Mutating a minibinder against bacterial acylphosphatase

The surface this binder covers on bacterial acylphosphatase spans a helix bearing aromatic and positively charged side chains, a short stretch of strand, and several loops. The binder has 63 residues and forms two helices joined by a loop.

Target sequence: MNEDIYAVNLYVSGRVQGVGFRFYTVRVAKRFGITGWVRNLYDGRVEIYAEGRKPNVQGFIEEIKVGPPSAHVSNVVEHWKKIPKHHFGDFSITF

Starting binder: LKEQIESLERKMRPLLRKGLEILKRWEENGDGFDPSDPEFARLYRRFDAYLDRWQALKRIEAQ

In silico complex, binder last:
């Protein structure tokens, strides 16, 4: 069983603001047991910080690439790192 | 400037809470994520409008 905790910073481009994307992200994060946060960036992208076991983070990312109805995800930049433990206890929308 | 930022945050928090309550209800009922739901769409559109103003003010504050 993999005990390692990974974190990823995601930068999501496309038609991703104004389509309920952040709330979609919260729902997906809860389903995969992901902690962290999501926010809109001023340049039109969505930024996500996600923590969890690697397979769960990978599954979360696959759902982020799909996005909610009416969204169009054109690109997702991933910056992975291994962390010693979770830094967050839930997953939230931040500002 | 700080009063305006705080006013927006006070307006945003209840919208965020209500939106999360809808997501919880959908999960409990086995419903899918439906951004076209009128109640939900009204909430996230208003939340996003406040957030846009908040982000603009935060950029000014950081200068």
């Amino acid at each position: 069983m993999n005990e390692d905790i990974y974190a990823v910073n995601l930068y999501v481009s496309g038609r991703v603001q104004g389509v309920g994307f952040r709330f979609y992200t919260v729902r997906v994060a809860k389903r995969f047991g992901i902690t962290g946060w999501v926010r809109n960036l001023y340049d039109g992208r969505v930024e996500i910080y996600a923590e969890g076991r690697k397979p769960n983070v990978q599954g979360f990312i696959e759902e982020i690439k799909v996005g909610p109805p009416s969204a169009h995800v054109s690109n997702v930049v991933e910056h992975w790192k291994k962390i010693p433990k979770h830094h967050f206890g839930d997953f939230s929308i931040t500002f | 400037l700080k009063e305006q930022i705080e006013s927006l945050e006070r307006k945003m928090r209840p919208l965020l809470r209500k939106g999360l309550e809808i997501l919880k209800r959908w999960e409990e009922n086995g419903d899918g994520f439906d951004p076209s739901d009128p109640e939900f769409a009204r909430l996230y559109r208003r939340f996003d409008a406040y957030l846009d103003r908040w982000q603009a003010l935060k950029r000014i504050e950081a200068q």

Every structure here is computed, and every verdict on binding rests on a predicted interface rather than a measurement. Each round mutates the working design, the best binder so far.

Round 1. What happens with W26→F + F40→W? The pair is predicted to be strongly deleterious. Binder W26 only grazes target R27, while F40 rests against target F23. The mutant cannot be placed reliably, so neither mutation can be singled out.

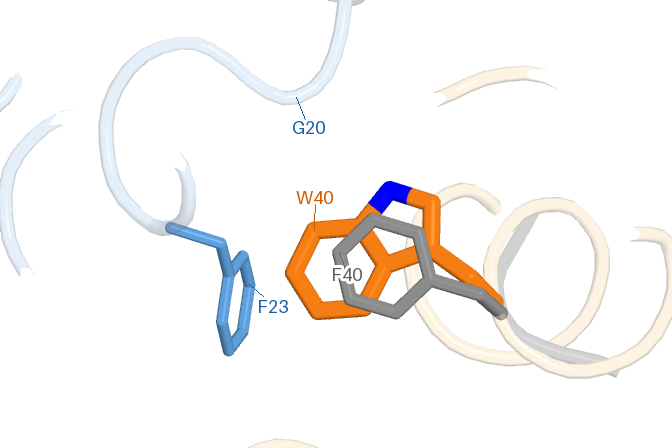
F40→W near target G20 and F23, overlaid on the earlier pose, with the old side chain gray, the new one orange and target residues blue. Throughout, dashed lines are the polar contacts of just the one model drawn; the text follows the consensus of the predictions, so the two can differ.

Round 2. How does F47→L fare? It is predicted to be beneficial and enters the working design. The phenylalanine touches target R22, I93 and F95, whereas leucine meets target F23, as binder L43 now does too. The smaller hydrophobic side chain may let the second helix settle against that ring.

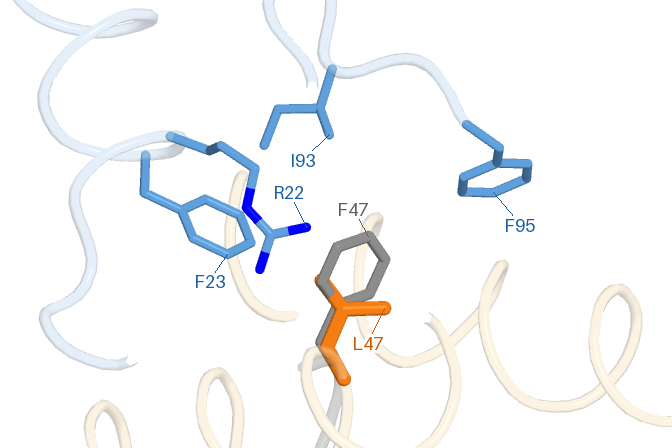
F47→L with target R22, F23, I93 and F95.

Round 3. What about L16→R + L47→S? A strongly deleterious effect is predicted, with no dependable binding arrangement. Both leucines lie against target F23, and L16 also reaches target I93. Charged and polar replacements probably suit this oily patch poorly.

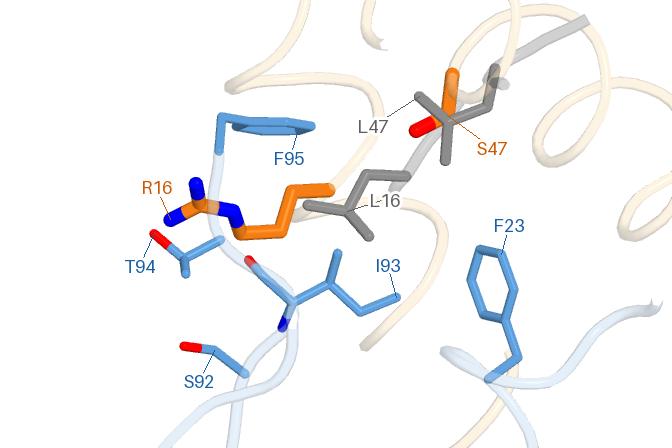
L16→R + L47→S with target F23, I93 and F95.

Round 4. What does G19→L do? It is predicted to be strongly deleterious. Leucine covers target F23, which glycine hardly reaches, but binder L43 loses that ring, and the contacts of binder Y44 and D48 with target G18 and V19 are rearranged. Among these neighbours, added bulk seems to disturb the second helix.

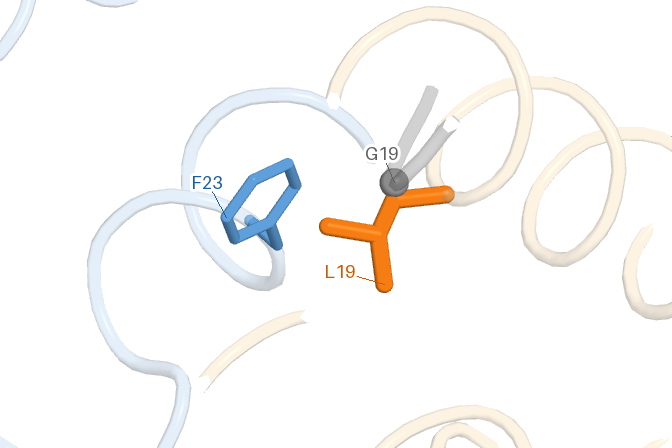
G19→L beside target F23.

Round 5. Where does F33→V lead? The prediction is strongly deleterious. From the binder's loop, F33 spans target F23, Y24, R27 and P68. Valine holds none of them steadily and the binder shifts, suggesting that the large ring serves as an anchor.

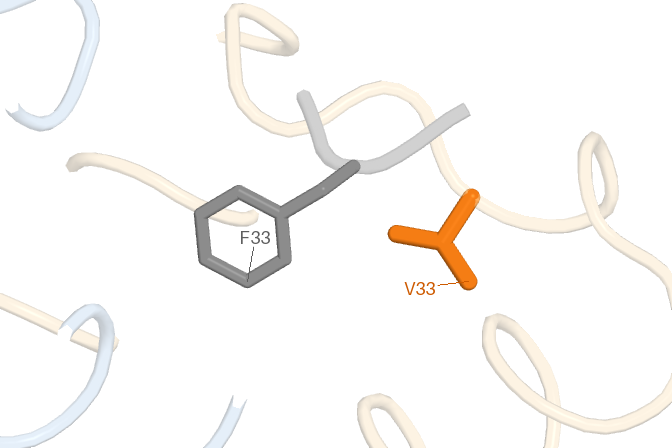
F33→V, with the old binder overlaid on the new pose.

Round 6. And F33→A + D48→E? Together they are predicted to be strongly deleterious, leaving the binder's placement uncertain. Alanine removes the same ring, which could be explanation enough. Glutamate also lengthens a side chain that forms a salt bridge with target R22 and a hydrogen bond to the backbone of target G18.

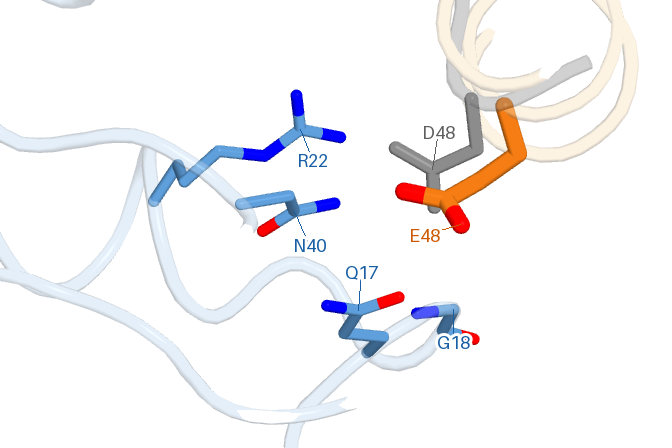
D48→E overlaid on the earlier pose, with target Q17, G18, R22 and N40.

Round 7. What follows from L23→P + R45→K? This pair is predicted to be deleterious. Binder position 23 loses its hold on target F23 and V26, position 45 loses a faint touch on target G18, and the binder shifts. Proline, which disrupts helices, is the likelier cause, though it is not tested alone.

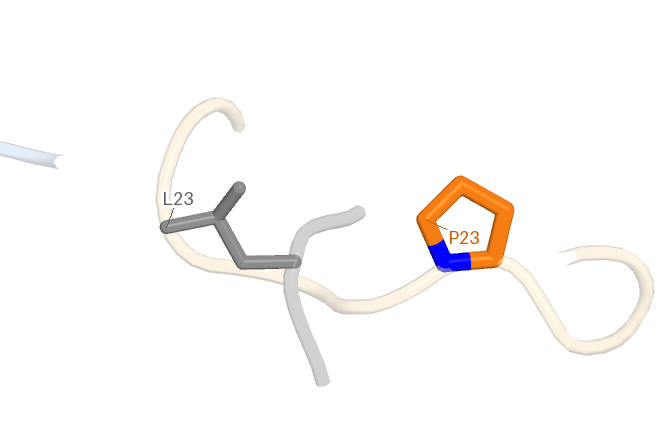
L23→P, with the old binder overlaid on the new pose.

Round 8. How about L47→V + D48→Q? The combination is predicted to be strongly deleterious, and no trustworthy complex emerges. Valine shortens the side chain facing target F23, while glutamine removes the charge paired with target R22. Either or both could matter.

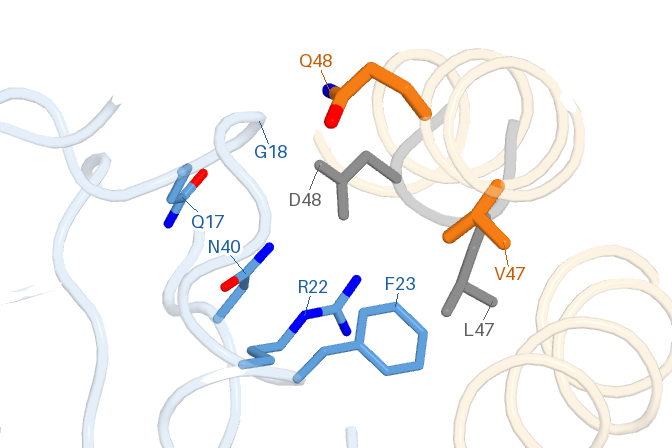
L47→V + D48→Q with target G18, R22 and F23.

Round 9. What comes of Y44→L + D48→Y? The pair is predicted to be strongly beneficial, and both are carried forward. Leucine keeps the old tyrosine's contacts with target G20 and F23 but releases G18 and V19. Binder Y48 leans on target G18, giving up the aspartate's hydrogen bond and salt bridge. Binder R13 and L16 gain target F95, and L20 gains target V26, so the first helix may sit more snugly.

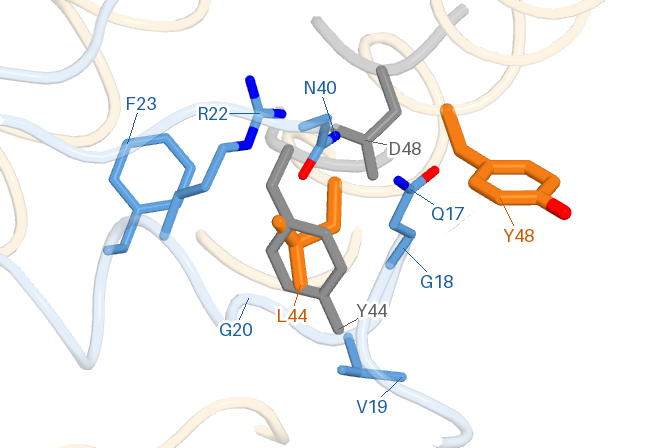
Y44→L + D48→Y with target G18, V19, G20, R22 and F23.

Round 10. What is the effect of D31→E + L47→V + A62→L? It is predicted to be deleterious. Binder position 31 keeps its hydrogen bond to target R27, which it makes through its backbone. However, V47 loses target F23 and only brushes R22, while L62 loses alanine's contact with target Y42. Either loss might account for the result.

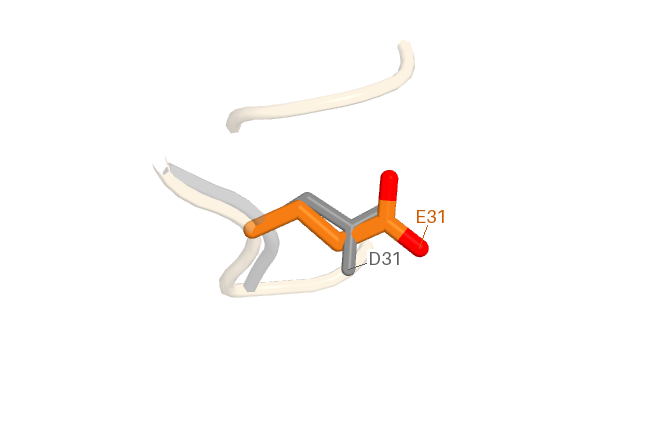
D31→E in the binder's loop.

Round 11. How does L44→E turn out? The mutation is predicted to be deleterious. Glutamate still touches target F23 but cedes target G20 to binder F40. It forms no salt bridge here, so its charge may sit uncompensated beside a hydrophobic surface.

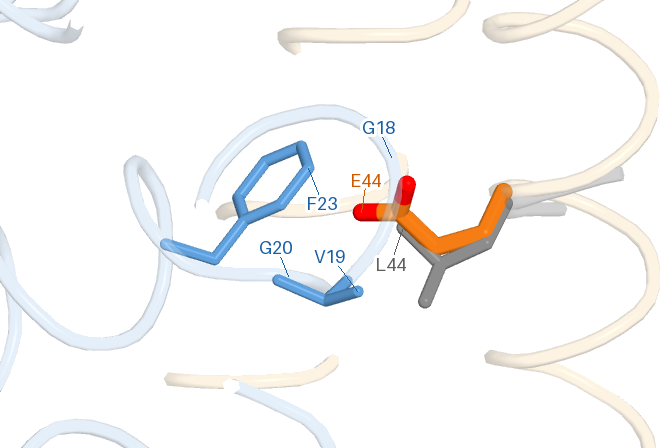
L44→E with target G18, V19, G20 and F23.

Round 12. What of Y48→D? The reversal is predicted to be beneficial and is kept. Aspartate only skims target G18, where tyrosine rested. Binder W54 gains target L41 and binder L51 loses target N40, an exchange that does not clearly explain the result. The comparison does point to L44 as the source of the gain in round 9.

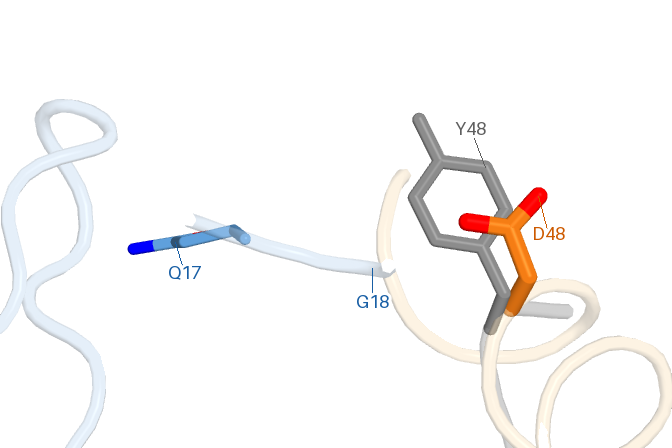
Y48→D with target Q17 and G18.

Round 13. What does G32→P bring? It is predicted to be neutral, so the working design stands. Both residues make only glancing contact with target R27, and the binder's loop apparently tolerates the stiffer backbone.

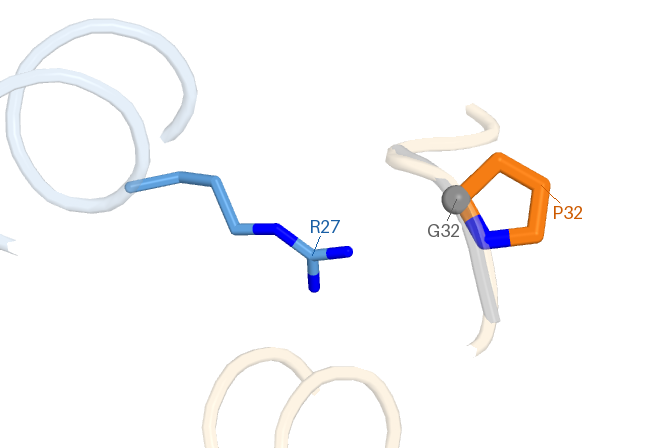
G32→P near target R27.

Round 14. And R59→D? This is predicted to be strongly deleterious. Arginine lies against target Y42 and hydrogen-bonds to its backbone, while aspartate scarcely reaches it. The site appears to need arginine's length or its ability to donate hydrogen bonds.

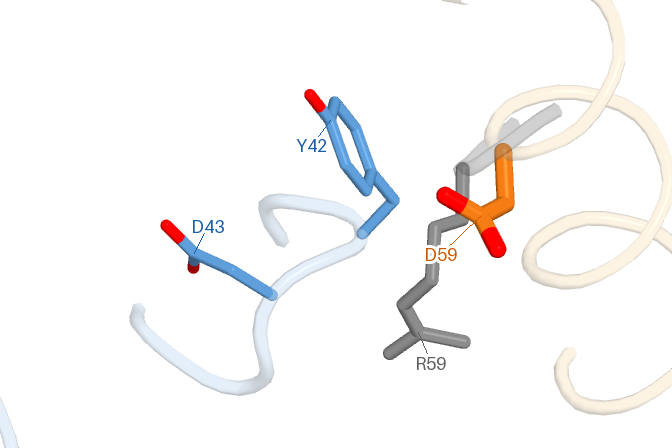
R59→D with target Y42 and D43.

Round 15. What happens under G19→V + G32→Y + L44→D? The trio is predicted to be strongly deleterious, and the binder docks differently. V19 gains target F23, while position 32 now grazes target F95 instead of R27. D44 keeps target F23 but leaves G20 and pairs with target R27. That bridge may encourage a poorer arrangement, but the three effects cannot be separated.

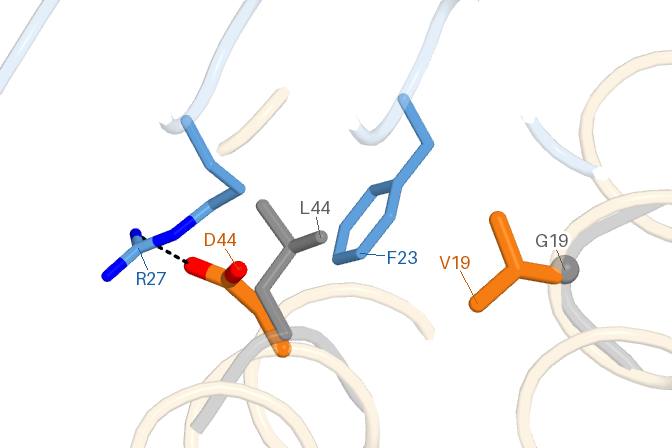
L44→D + G19→V with target F23 and R27, the old binder overlaid on the new pose.

Round 16. How does E27→S compare? The prediction is neutral, and the mutation is not kept. Serine gives up a salt bridge with target K30 and only brushes target R27. The bridge may add little, as is common when water competes for the charges.

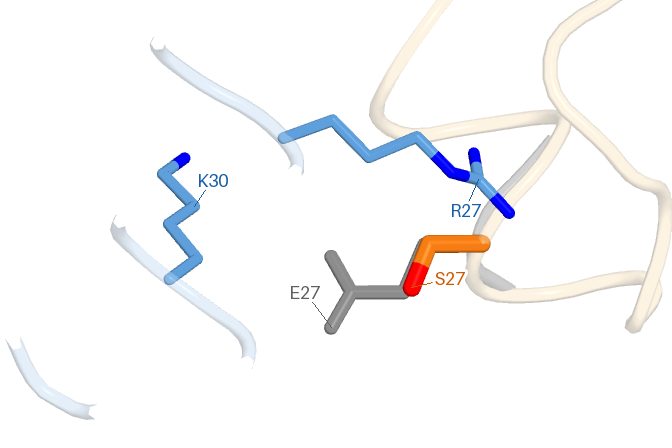
E27→S with target R27 and K30.

Round 17. What about L15→A + G32→P + P35→L? These are predicted to be neutral together and are left behind. Binder positions 15 and 32 remain marginal to target F23 and R27, respectively. L35 trades proline's contact with target P69 for light touches nearby, and binder F33 loses target R27, apparently at little net cost.

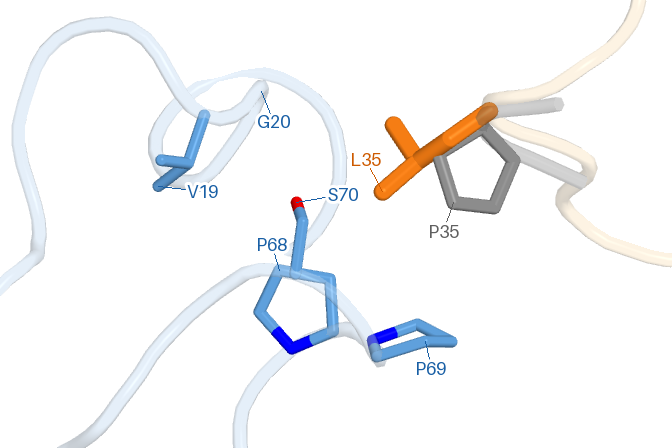
P35→L with target V19, G20, P68, P69 and S70.

Round 18. Where does G19→L + L44→E + A49→R lead? The set is predicted to be beneficial, and all three are kept. L19 presses on target F23. E44 leaves that ring, touches target G18, hydrogen-bonds to the backbone of target G20, and joins binder D48 in pairing with target R22. R49, like the alanine before it, makes no lasting contact. The binder's loop gains target V19 and G20, while its first helix loses some contact with target F95. L19 and E44 each fared poorly alone in earlier working designs, so they may cooperate, with leucine covering the ring as glutamate finds polar partners. The changed neighbours, including R49, could also contribute.

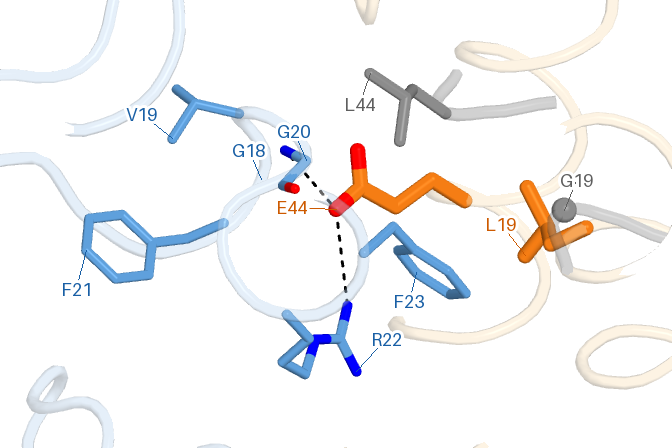
L44→E + G19→L with target G18, G20, R22 and F23.

The best design overall comes from round 18. It differs from the start by G19→L + Y44→E + F47→L + A49→R, a combination predicted to be strongly beneficial, and its interface is modelled with confidence.

Final binder: LKEQIESLERKMRPLLRKLLEILKRWEENGDGFDPSDPEFARLERRLDRYLDRWQALKRIEAQ

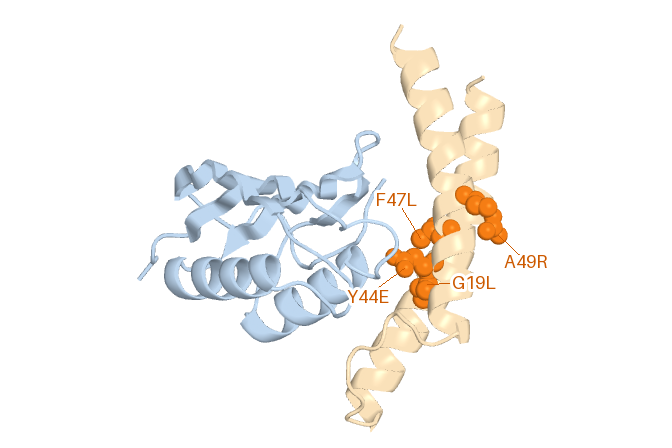
The final complex, with the target pale blue, the binder pale orange and side chains that differ from the start as orange spheres.

What, then, does this target want from a binder? The predictions favor a hydrophobic enclosure around target F23, supplied by binder leucines 16, 19, 20 and 23 and phenylalanines 33 and 40. They prefer leucine to phenylalanine at binder position 47, and arginine to aspartate at 59, beside target Y42. Binder M12, L51 and W54 cover target F95, and binder Q55 bonds to the backbone of target N40, though no round tests these four.

Acidic side chains at binder positions 44 and 48 suit target R22 in the final setting, but neither E44 nor L19 is favored when introduced singly. Binder positions 15, 27, 32 and 35 appear tolerant of some change. The predictions argue against shrinking binder F33 or replacing R59 with a short acid. Less certainly, since these come only in combinations, they also disfavor polar residues at 16 and 47, valine at 47, and proline at 23 in the binder's first helix.